Nanobody designs against a cyanobacterial HigB family toxin

The starting design is a 113-residue nanobody (VHH), modelled against a helical face of a HigB family toxin from a type II toxin-antitoxin system of Cyanophyceae. All structures and binding outcomes here are computational estimates, and none has been measured.

Target sequence: MKVIGIENLTEFSKIHPDSEISLNVWLQTAQKEEWKHIIDVREVYPHADFVQGYTVFNIGGNKFRLITKITYKVKTIKIEDVLTHSEYNEDKWKK

Starting nanobody: DVQLVESGGGLVQPGGSLRLSCAASESIFRGNNMAWYRQGPGEQRELVAVINVYGKTGYADSVKGRFTISRDNAKNMVYLLMSNLRPEDTAVYYCNRGFSGPWGQGTQVTVSS

Structure prediction before any mutation:
């Protein structure tokens, strides 16, 4: 997949350096994969959620949430945000 | 022009120690996380250690407790102290600022039984 918005990973990892390893693994995985639909995504990330048109990944066990928009037709993933577990539960990202 | 120079690799026995060094240009180093990656034969590059500008760190589980990343912000230097080395630590080691290039030549670490 083509991944855009990588600066969101960089900025989050400046505050949370323990997230960088898991986010890097996710990025390398996503760039290698050719996901055609959510079923393909869940073969690799079984706990990925589809919420209001976003695909949400669990990163670092359950410490972080990676909020994405996937356009399967053009094989592109846009990174919208990275949140801690508590920030995700506040629902501010759903704007 | 070379923007990243890794050094300190070599041949070491299992259980041994090495200290890797990385000289980075100011444009790569200043304000950024710095990280060590490694790439074993036929493998992808994997991130093994990261440090932010404040000295907070992250480690891969495979190296946690054995490797220590540090940085010298005044000298634009990054270090990786590797102890209790194992044959599976054999790789080319690269330093970088995180999720995107550029890449240096790396430094070879070989742990031979």
């Amino acid at each position: 997949m083509k991944v855009i918005g990588i600066e969101n990973l960089t900025e989050f990892s400046k505050i949370h350096p323990d997230s960088e390893i898991s986010l890097n693994v996710w990025l390398q995985t996503a760039q290698k994969e050719e996901w055609k639909h959510i079923i393909d995504v869940r073969e690799v990330y079984p706990h990925a959620d589809f919420v209001q048109g976003y695909t949400v990944f669990n990163i670092g066990g359950n410490k972080f949430r990676l909020i994405t928009k996937i356009t399967y037709k053009v094989k592109t993933i846009k990174i919208e945000d990275v949140l801690t577990h508590s920030e995700y539960n506040e629902d501010k990202w759903k704007k | 022009d070379v923007q990243l120079v890794e050094s300190g690799g070599g041949l070491v026995q299992p259980g041994g120690s090495l200290r890797l060094s990385c000289a980075a240009s100011e444009s790569i180093f200043r304000g950024n996380n710095m990280a060590w990656y490694r790439q074993g034969p036929g493998e992808q590059r994997e991130l093994v250690a990261v440090i932010n500008v404040y000295g907070k760190t992250g480690y891969a589980d495979s190296v946690k407790g054995r490797f220590t990343i540090s940085r010298d912000n005044a000298k634009n230097m990054v270090y990786l102290l590797m102890s209790n080395l194992r044959p599976e630590d054999t790789a080319v080691y690269y330093c970088n600022r995180g999720f995107s290039g550029p890449w240096g030549q790396g430094t070879q670490v070989t742990v031979s039984s």

Numbering runs sequentially along each chain, with no antibody scheme, and mutations are always in the nanobody. In CDR3, Phe99 lies against target Leu9, Thr10, Ser13, Glu20, Leu23, Asn24 and Leu27. In CDR1, Asn33 hydrogen bonds to target Glu20 and to the side chain and backbone of Ser13, and rests on Lys14. The CDR2 residues Val50, Asn52 and Lys56 gather around target Pro17, with Val50 also meeting Glu20 and Asn52 bonding to the Lys14 backbone.

The framework takes part too. Its Leu47 covers target Glu20, Ile21 and Asn24, while Tyr37, Gln44 and the backbone of Arg45 hydrogen bond to target Asn24, Lys32 and Gln28, respectively. Each design is made from, and compared with, the parent sequence, meaning the best one found up to that point.

With G98L, computed binding goes down sharply. Gly98 in CDR3 only grazes target Glu20 and Asn24, and the leucine design has no reliable docked position. Glycine has no side chain, so a likely reading is that the space beside these polar residues cannot take a bulky hydrophobic group.

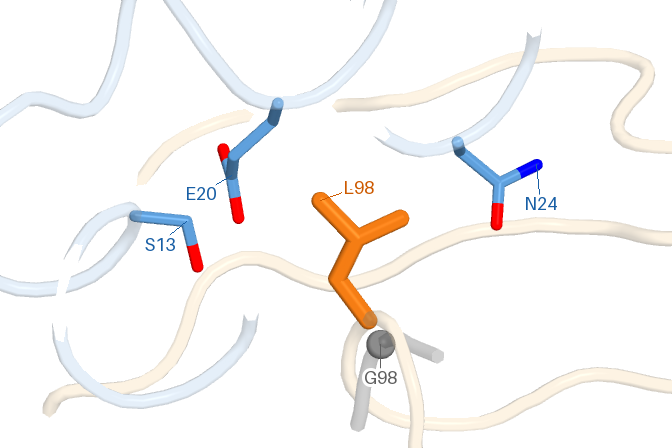
G98L near target Ser13, Glu20 and Asn24, with the old side chain gray, the new one orange and target residues blue. In every panel, a dashed line is a polar contact in that particular model; a bond that most other predictions lack is treated as absent in the text.

The F99I design is predicted to bind far worse. Phe99 spreads its ring over the target patch running from Leu9 to Leu27, whereas with isoleucine the model cannot place the nanobody with any certainty. Hydrophobicity alone seems insufficient here, perhaps because a shorter, branched side chain lacks the reach and flat face of the ring.

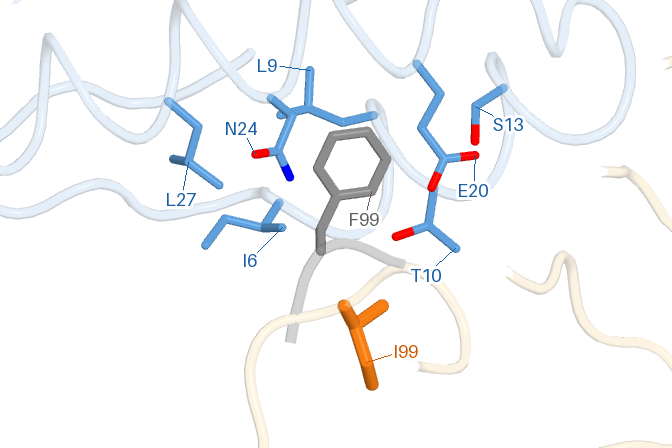
F99I overlaid on the parent pose, among target residues including Leu9, Ser13, Glu20 and Leu27.

Y54E raises computed binding. Neither tyrosine nor glutamate at this CDR2 position makes lasting contact with the target, so the contacts do not explain the gain. The mutation is carried forward into the parent sequence.

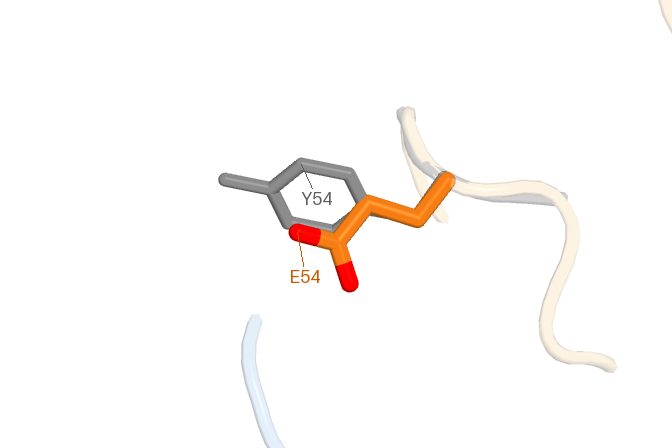
Y54E, with no target residue near enough to be drawn.

G98S leaves computed binding about level. Where glycine only brushes target Glu20, the small serine side chain forms a hydrogen bond to it. Elsewhere, nanobody Tyr37 loses its bond to target Asn24 and Phe99 loses contact with target Leu27, which may cancel the benefit. The parent sequence stays as it is.

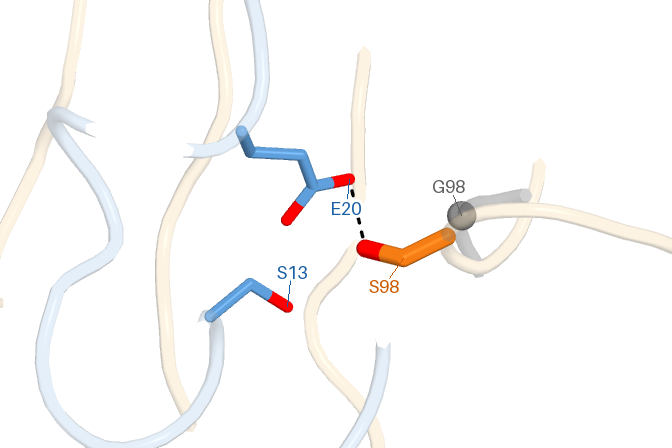
G98S beside target Ser13 and Glu20.

Combining G58R and F99D sends computed binding steeply down. In the parent, Gly58 in CDR2 skims target Pro17, Asp18 and Ile21, and Phe99 covers its broad patch; the new design finds no dependable fit. Aspartate would replace the ring with a negative charge near target leucines and Glu20, a plausible cause, though the large arginine may also contribute.

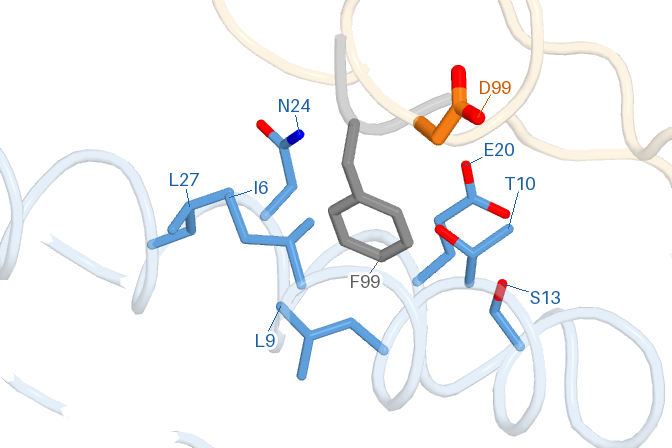
F99D overlaid on the parent pose, among target residues including Leu9, Glu20 and Leu27.

A design with N33S and K56I is predicted to bind much worse. Asn33 bridges target Ser13 and Glu20, and Lys56 leans on target Pro17, but no trustworthy complex emerges once both are replaced. Serine may be too short to span the same bonds, although its effect cannot be separated from that of the isoleucine.

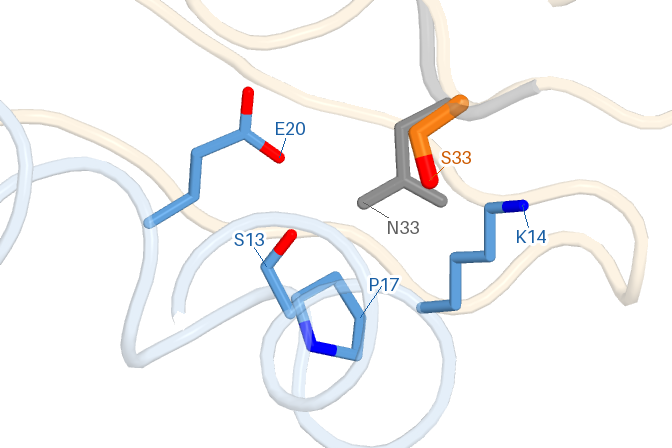
N33S overlaid on the parent pose, near target Ser13, Lys14, Pro17 and Glu20.

V50I, Y59N and G98R together bring a large drop in computed binding. Val50 fits against target Pro17 and Glu20, while Tyr59 and Gly98 lightly touch target Ile21 and Glu20, respectively. The new design has no well-defined placement. Arginine could in principle pair with Glu20, but its bulk may crowd position 98, as leucine's appears to, and the other mutations could share the blame.

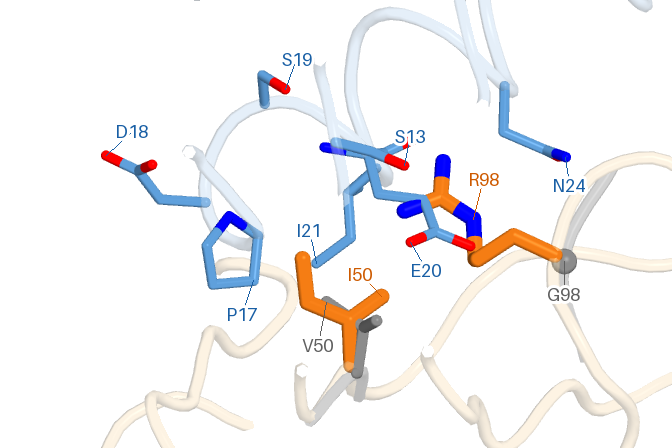
G98R and V50I overlaid on the parent pose, near target residues including Pro17, Glu20 and Ile21.

For G58S with G98S, computed binding is essentially unchanged. Ser58 keeps glycine's faint contact with target Pro17, Asp18 and Ile21. Ser98 again bonds to target Glu20, and again the nanobody loses the Tyr37 bond to target Asn24 and the Phe99 contact with target Leu27. Since this mirrors G98S alone, serine at 58 appears tolerated without adding anything. Neither mutation is adopted.

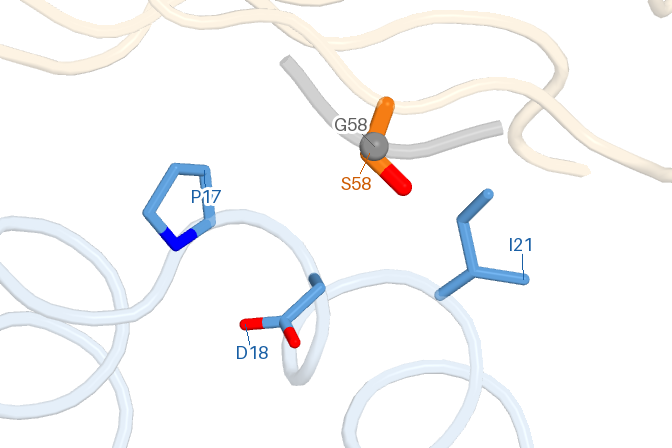
G58S beside target Pro17, Asp18 and Ile21.

The design carrying N32Y, N52H and G58L is predicted to bind far worse. Asn32 in CDR1 is only marginally in touch with target Lys14, Asn52 bonds to that residue's backbone and meets Pro17, and Gly58 sits near Pro17 and Asp18. All the replacements are larger, and the docking becomes uncertain. Crowding or loss of the backbone bond could be responsible.

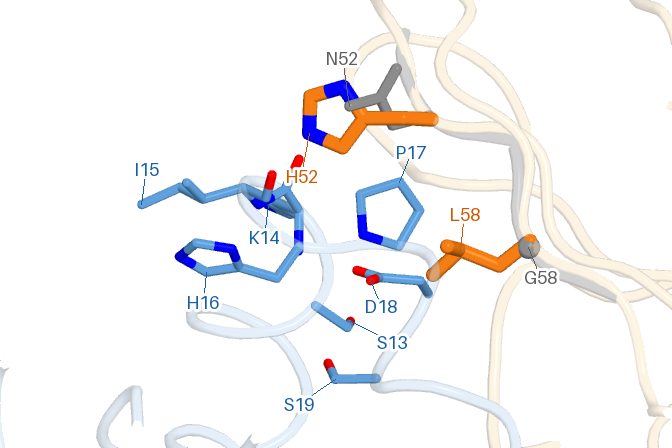
N52H and G58L overlaid on the parent pose, near target residues including Lys14, Pro17 and Asp18.

Computed binding falls heavily with K56R, T57D and G98A. In the parent, Lys56 rests on target Pro17, Thr57 grazes target Pro17 and Asp18, and Gly98 grazes target Glu20; the variant yields no credible arrangement. Aspartate at 57 might be repelled by target Asp18. Size alone is a poor argument against the alanine, since serine fits at 98.

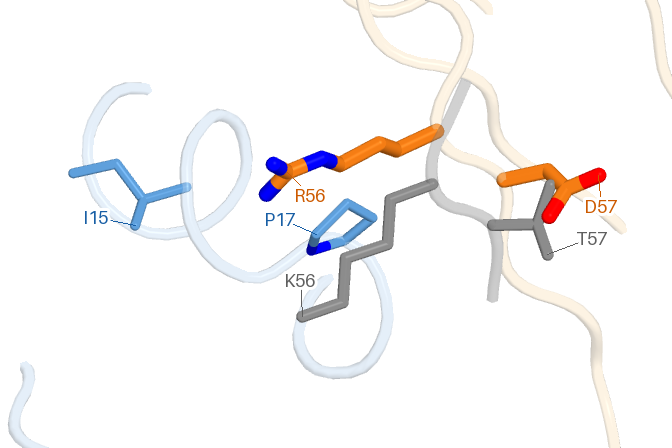
K56R and T57D near target Ile15 and Pro17.

Pairing T57L with G58K makes computed binding go down by a wide margin. Both original residues lie lightly against target Pro17 and Asp18, with Gly58 also near Ile21, and the model cannot settle on a complex for their replacements. Lysine might be expected to suit Asp18, but this stretch of CDR2 may run too close to the target for long side chains.

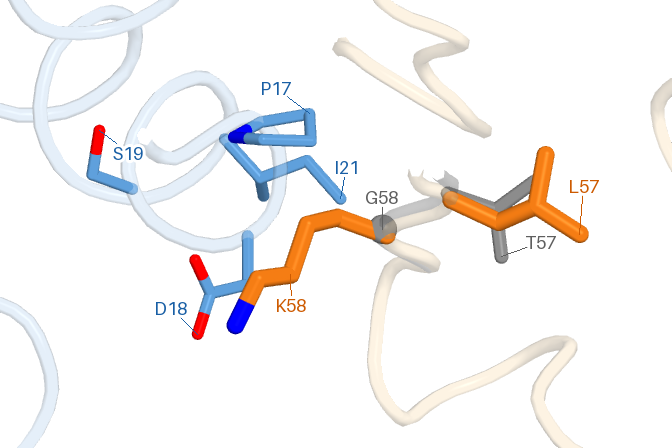
G58K and T57L overlaid on the parent pose, near target Pro17, Asp18, Ser19 and Ile21.

With N33Y and K56F, the nanobody is predicted to bind much worse. Aromatic rings replace the amide that bonds to target Ser13 and Glu20 and the flexible chain that lies on target Pro17, and no convincing docking remains. Tyrosine probably cannot reproduce asparagine's compact bonding geometry, but as in the earlier design that changes this pair, neither position is tested alone.

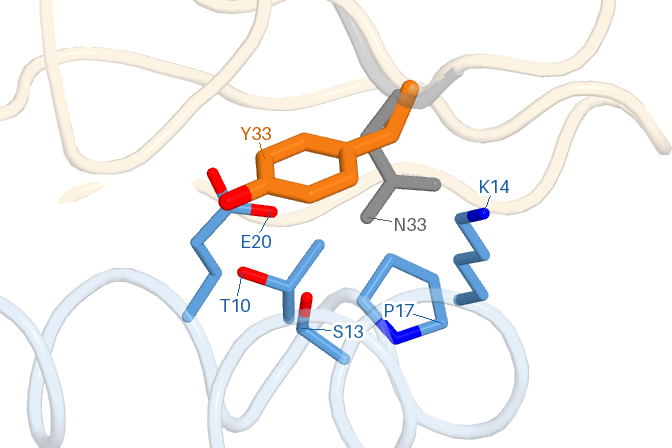
N33Y overlaid on the parent pose, near target residues including Ser13, Lys14 and Glu20.

V50H on its own lowers computed binding greatly. Valine nestles against target Pro17 and Glu20, while the histidine design cannot be positioned reliably. The site appears to suit a compact nonpolar side chain and to leave little room for a larger, polar ring.

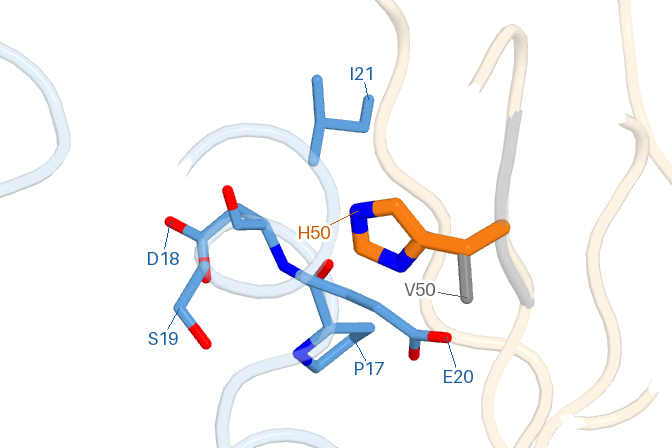
V50H overlaid on the parent pose, near target residues including Pro17, Glu20 and Ile21.

K56R combined with T57H is predicted to bind far worse. The parent's Lys56 contact with target Pro17 and slight Thr57 contact with target Pro17 and Asp18 give way to an unresolved interface. Arginine preserves the charge, so the shape of either new side chain may be the problem. Every design altering 56 or 57 has changed something else too, which leaves the cause open.

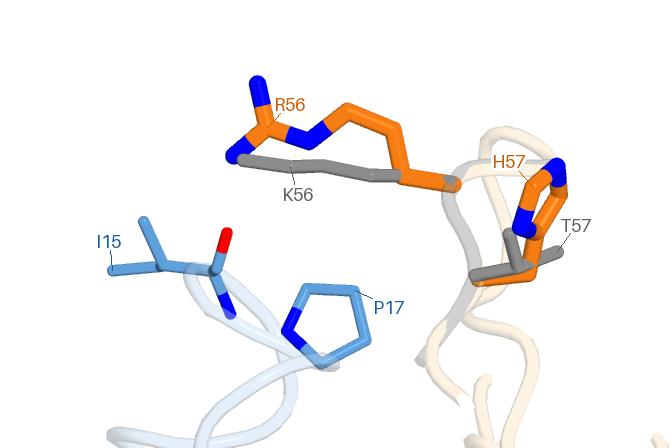
K56R and T57H overlaid on the parent pose, near target Ile15 and Pro17.

With A35G and F99Y, computed binding goes up. Ala35 in CDR1 just reaches target Glu20, and glycine makes no consistent contact. Tyr99 keeps most of the phenylalanine footprint, dropping target Asn24 but adding Ile6 and a hydrogen bond to Ser13. Nanobody Asn33 meanwhile gives up its bond to the Ser13 side chain and keeps the one to the backbone. A ring with a hydroxyl plausibly suits this partly nonpolar, partly polar patch, though A35G may share the credit. Both mutations enter the parent sequence.

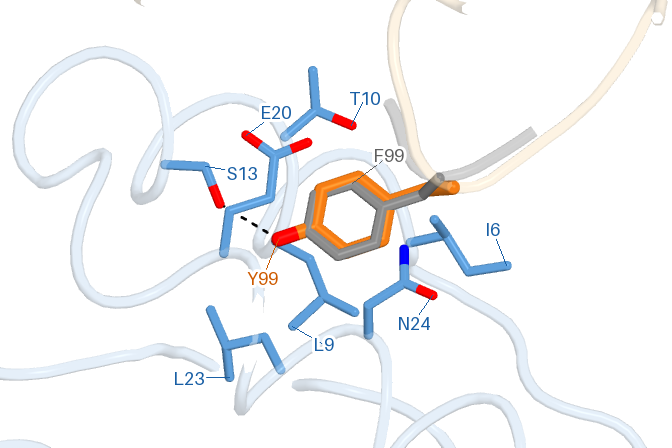
F99Y among target Ile6, Leu9, Thr10, Ser13, Glu20, Leu23 and Asn24.

N52P, Y59N and Y99H together cut computed binding severely. The parent has Asn52 bonded to the target Lys14 backbone, Tyr59 brushing target Ile21 and Tyr99 filling its patch, while the variant has no secure placement. Proline cannot donate a hydrogen bond, and histidine is smaller and more polar than the rings that work at 99. Either could account for the loss, and Y59N cannot be cleared.

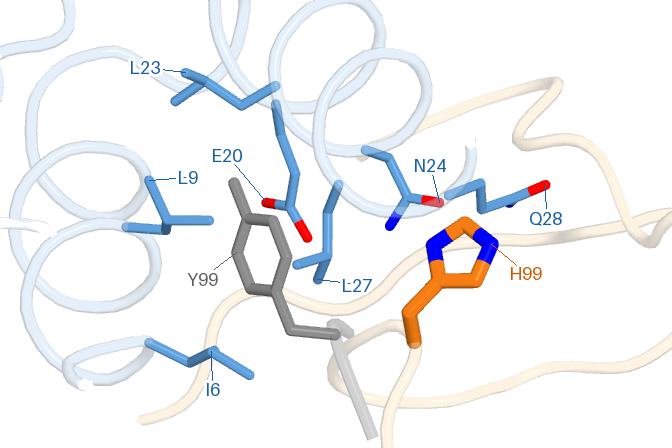
Y99H overlaid on the parent pose, among target residues including Ile6, Leu9, Leu23 and Leu27.

The design with G31R, Y59L and G98S is predicted to bind better. In CDR1, the faint contact of Gly31 with target Lys14 becomes a hydrogen bond from the backbone of Arg31, so it does not show a direct role for the new charge. Leu59 grazes target Ile21 much as tyrosine does, and Ser98 bonds to target Glu20. G98S makes no difference in the earlier parent, so the gain may come from its companions or from the changed surroundings. All three mutations are kept.

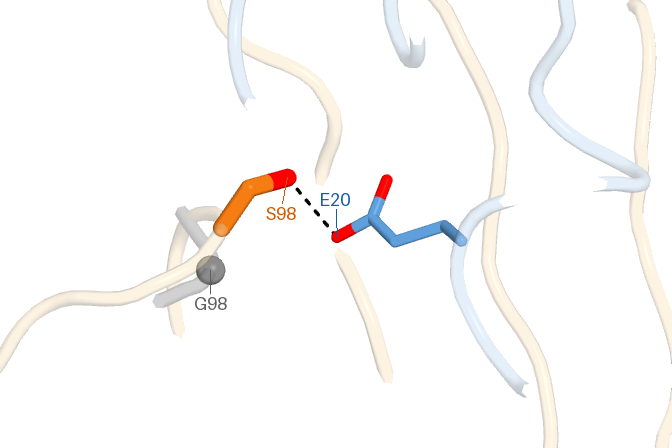
G98S beside target Glu20.

For R31G, N33T and N52T, computed binding goes down sharply. These positions supply hydrogen bonds in the parent: Arg31 to target Lys14, Asn33 to target Glu20 and the Ser13 backbone, and Asn52 to the Lys14 backbone. The variant no longer docks in a dependable way. Earlier parents dock with glycine at 31, so the threonines, shorter and more branched than asparagine near the backbone, are the likelier cause.

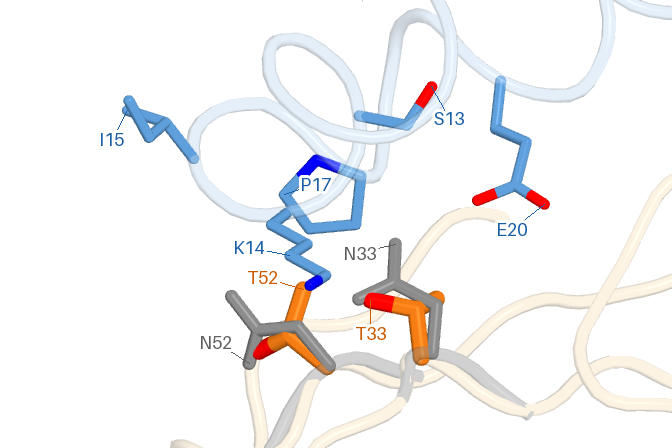
N33T and N52T overlaid on the parent pose, near target residues including Ser13, Lys14, Pro17 and Glu20.

The best design overall carries G31R, A35G, Y54E, Y59L, G98S and F99Y. It is predicted to bind far better than the starting nanobody, and its interface is modelled with confidence.

Final nanobody: DVQLVESGGGLVQPGGSLRLSCAASESIFRRNNMGWYRQGPGEQRELVAVINVEGKTGLADSVKGRFTISRDNAKNMVYLLMSNLRPEDTAVYYCNRSYSGPWGQGTQVTVSS

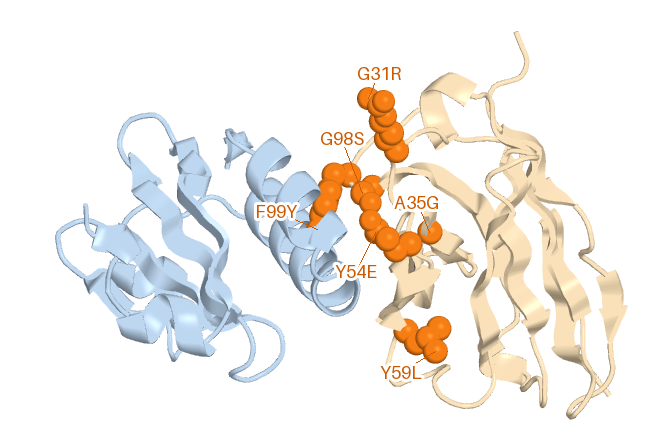
The whole final complex, with the target pale blue, the nanobody pale orange and side chains that differ from the start shown as orange spheres.

For this target, the predictions favor a large aromatic ring at nanobody position 99. In the final design, tyrosine there covers target Ile6, Leu9, Thr10, Glu20, Leu23 and Asn24 and bonds to Ser13. Next to it, position 98 suits glycine or a serine that bonds to target Glu20. They also favor keeping Asn33 and Asn52, whose amides engage the target backbone at Ser13 and Lys14, with Asn33 reaching Glu20 as well, although neither is mutated in isolation. The Arg31 backbone adds a bond to target Lys14.

Around target Pro17, the modelled interface rests on compact Val50 alongside Asn52 and Lys56, with Thr57 retained and a small residue at 58. In the framework, nonpolar Leu47 and Ala60 lie against target Ile21, and the Arg45 backbone bonds to target Gln28. Glutamate at 54 is favored for reasons the contacts do not reveal.

The clearest things to avoid, each predicted to be very costly alone, are leucine at 98, isoleucine at 99 and histidine at 50. Designs with large side chains at 58, aspartate or histidine at 99, or replacements at 33, 52, 56 or 57 also fare poorly in the predictions, but that evidence comes only from combined mutations.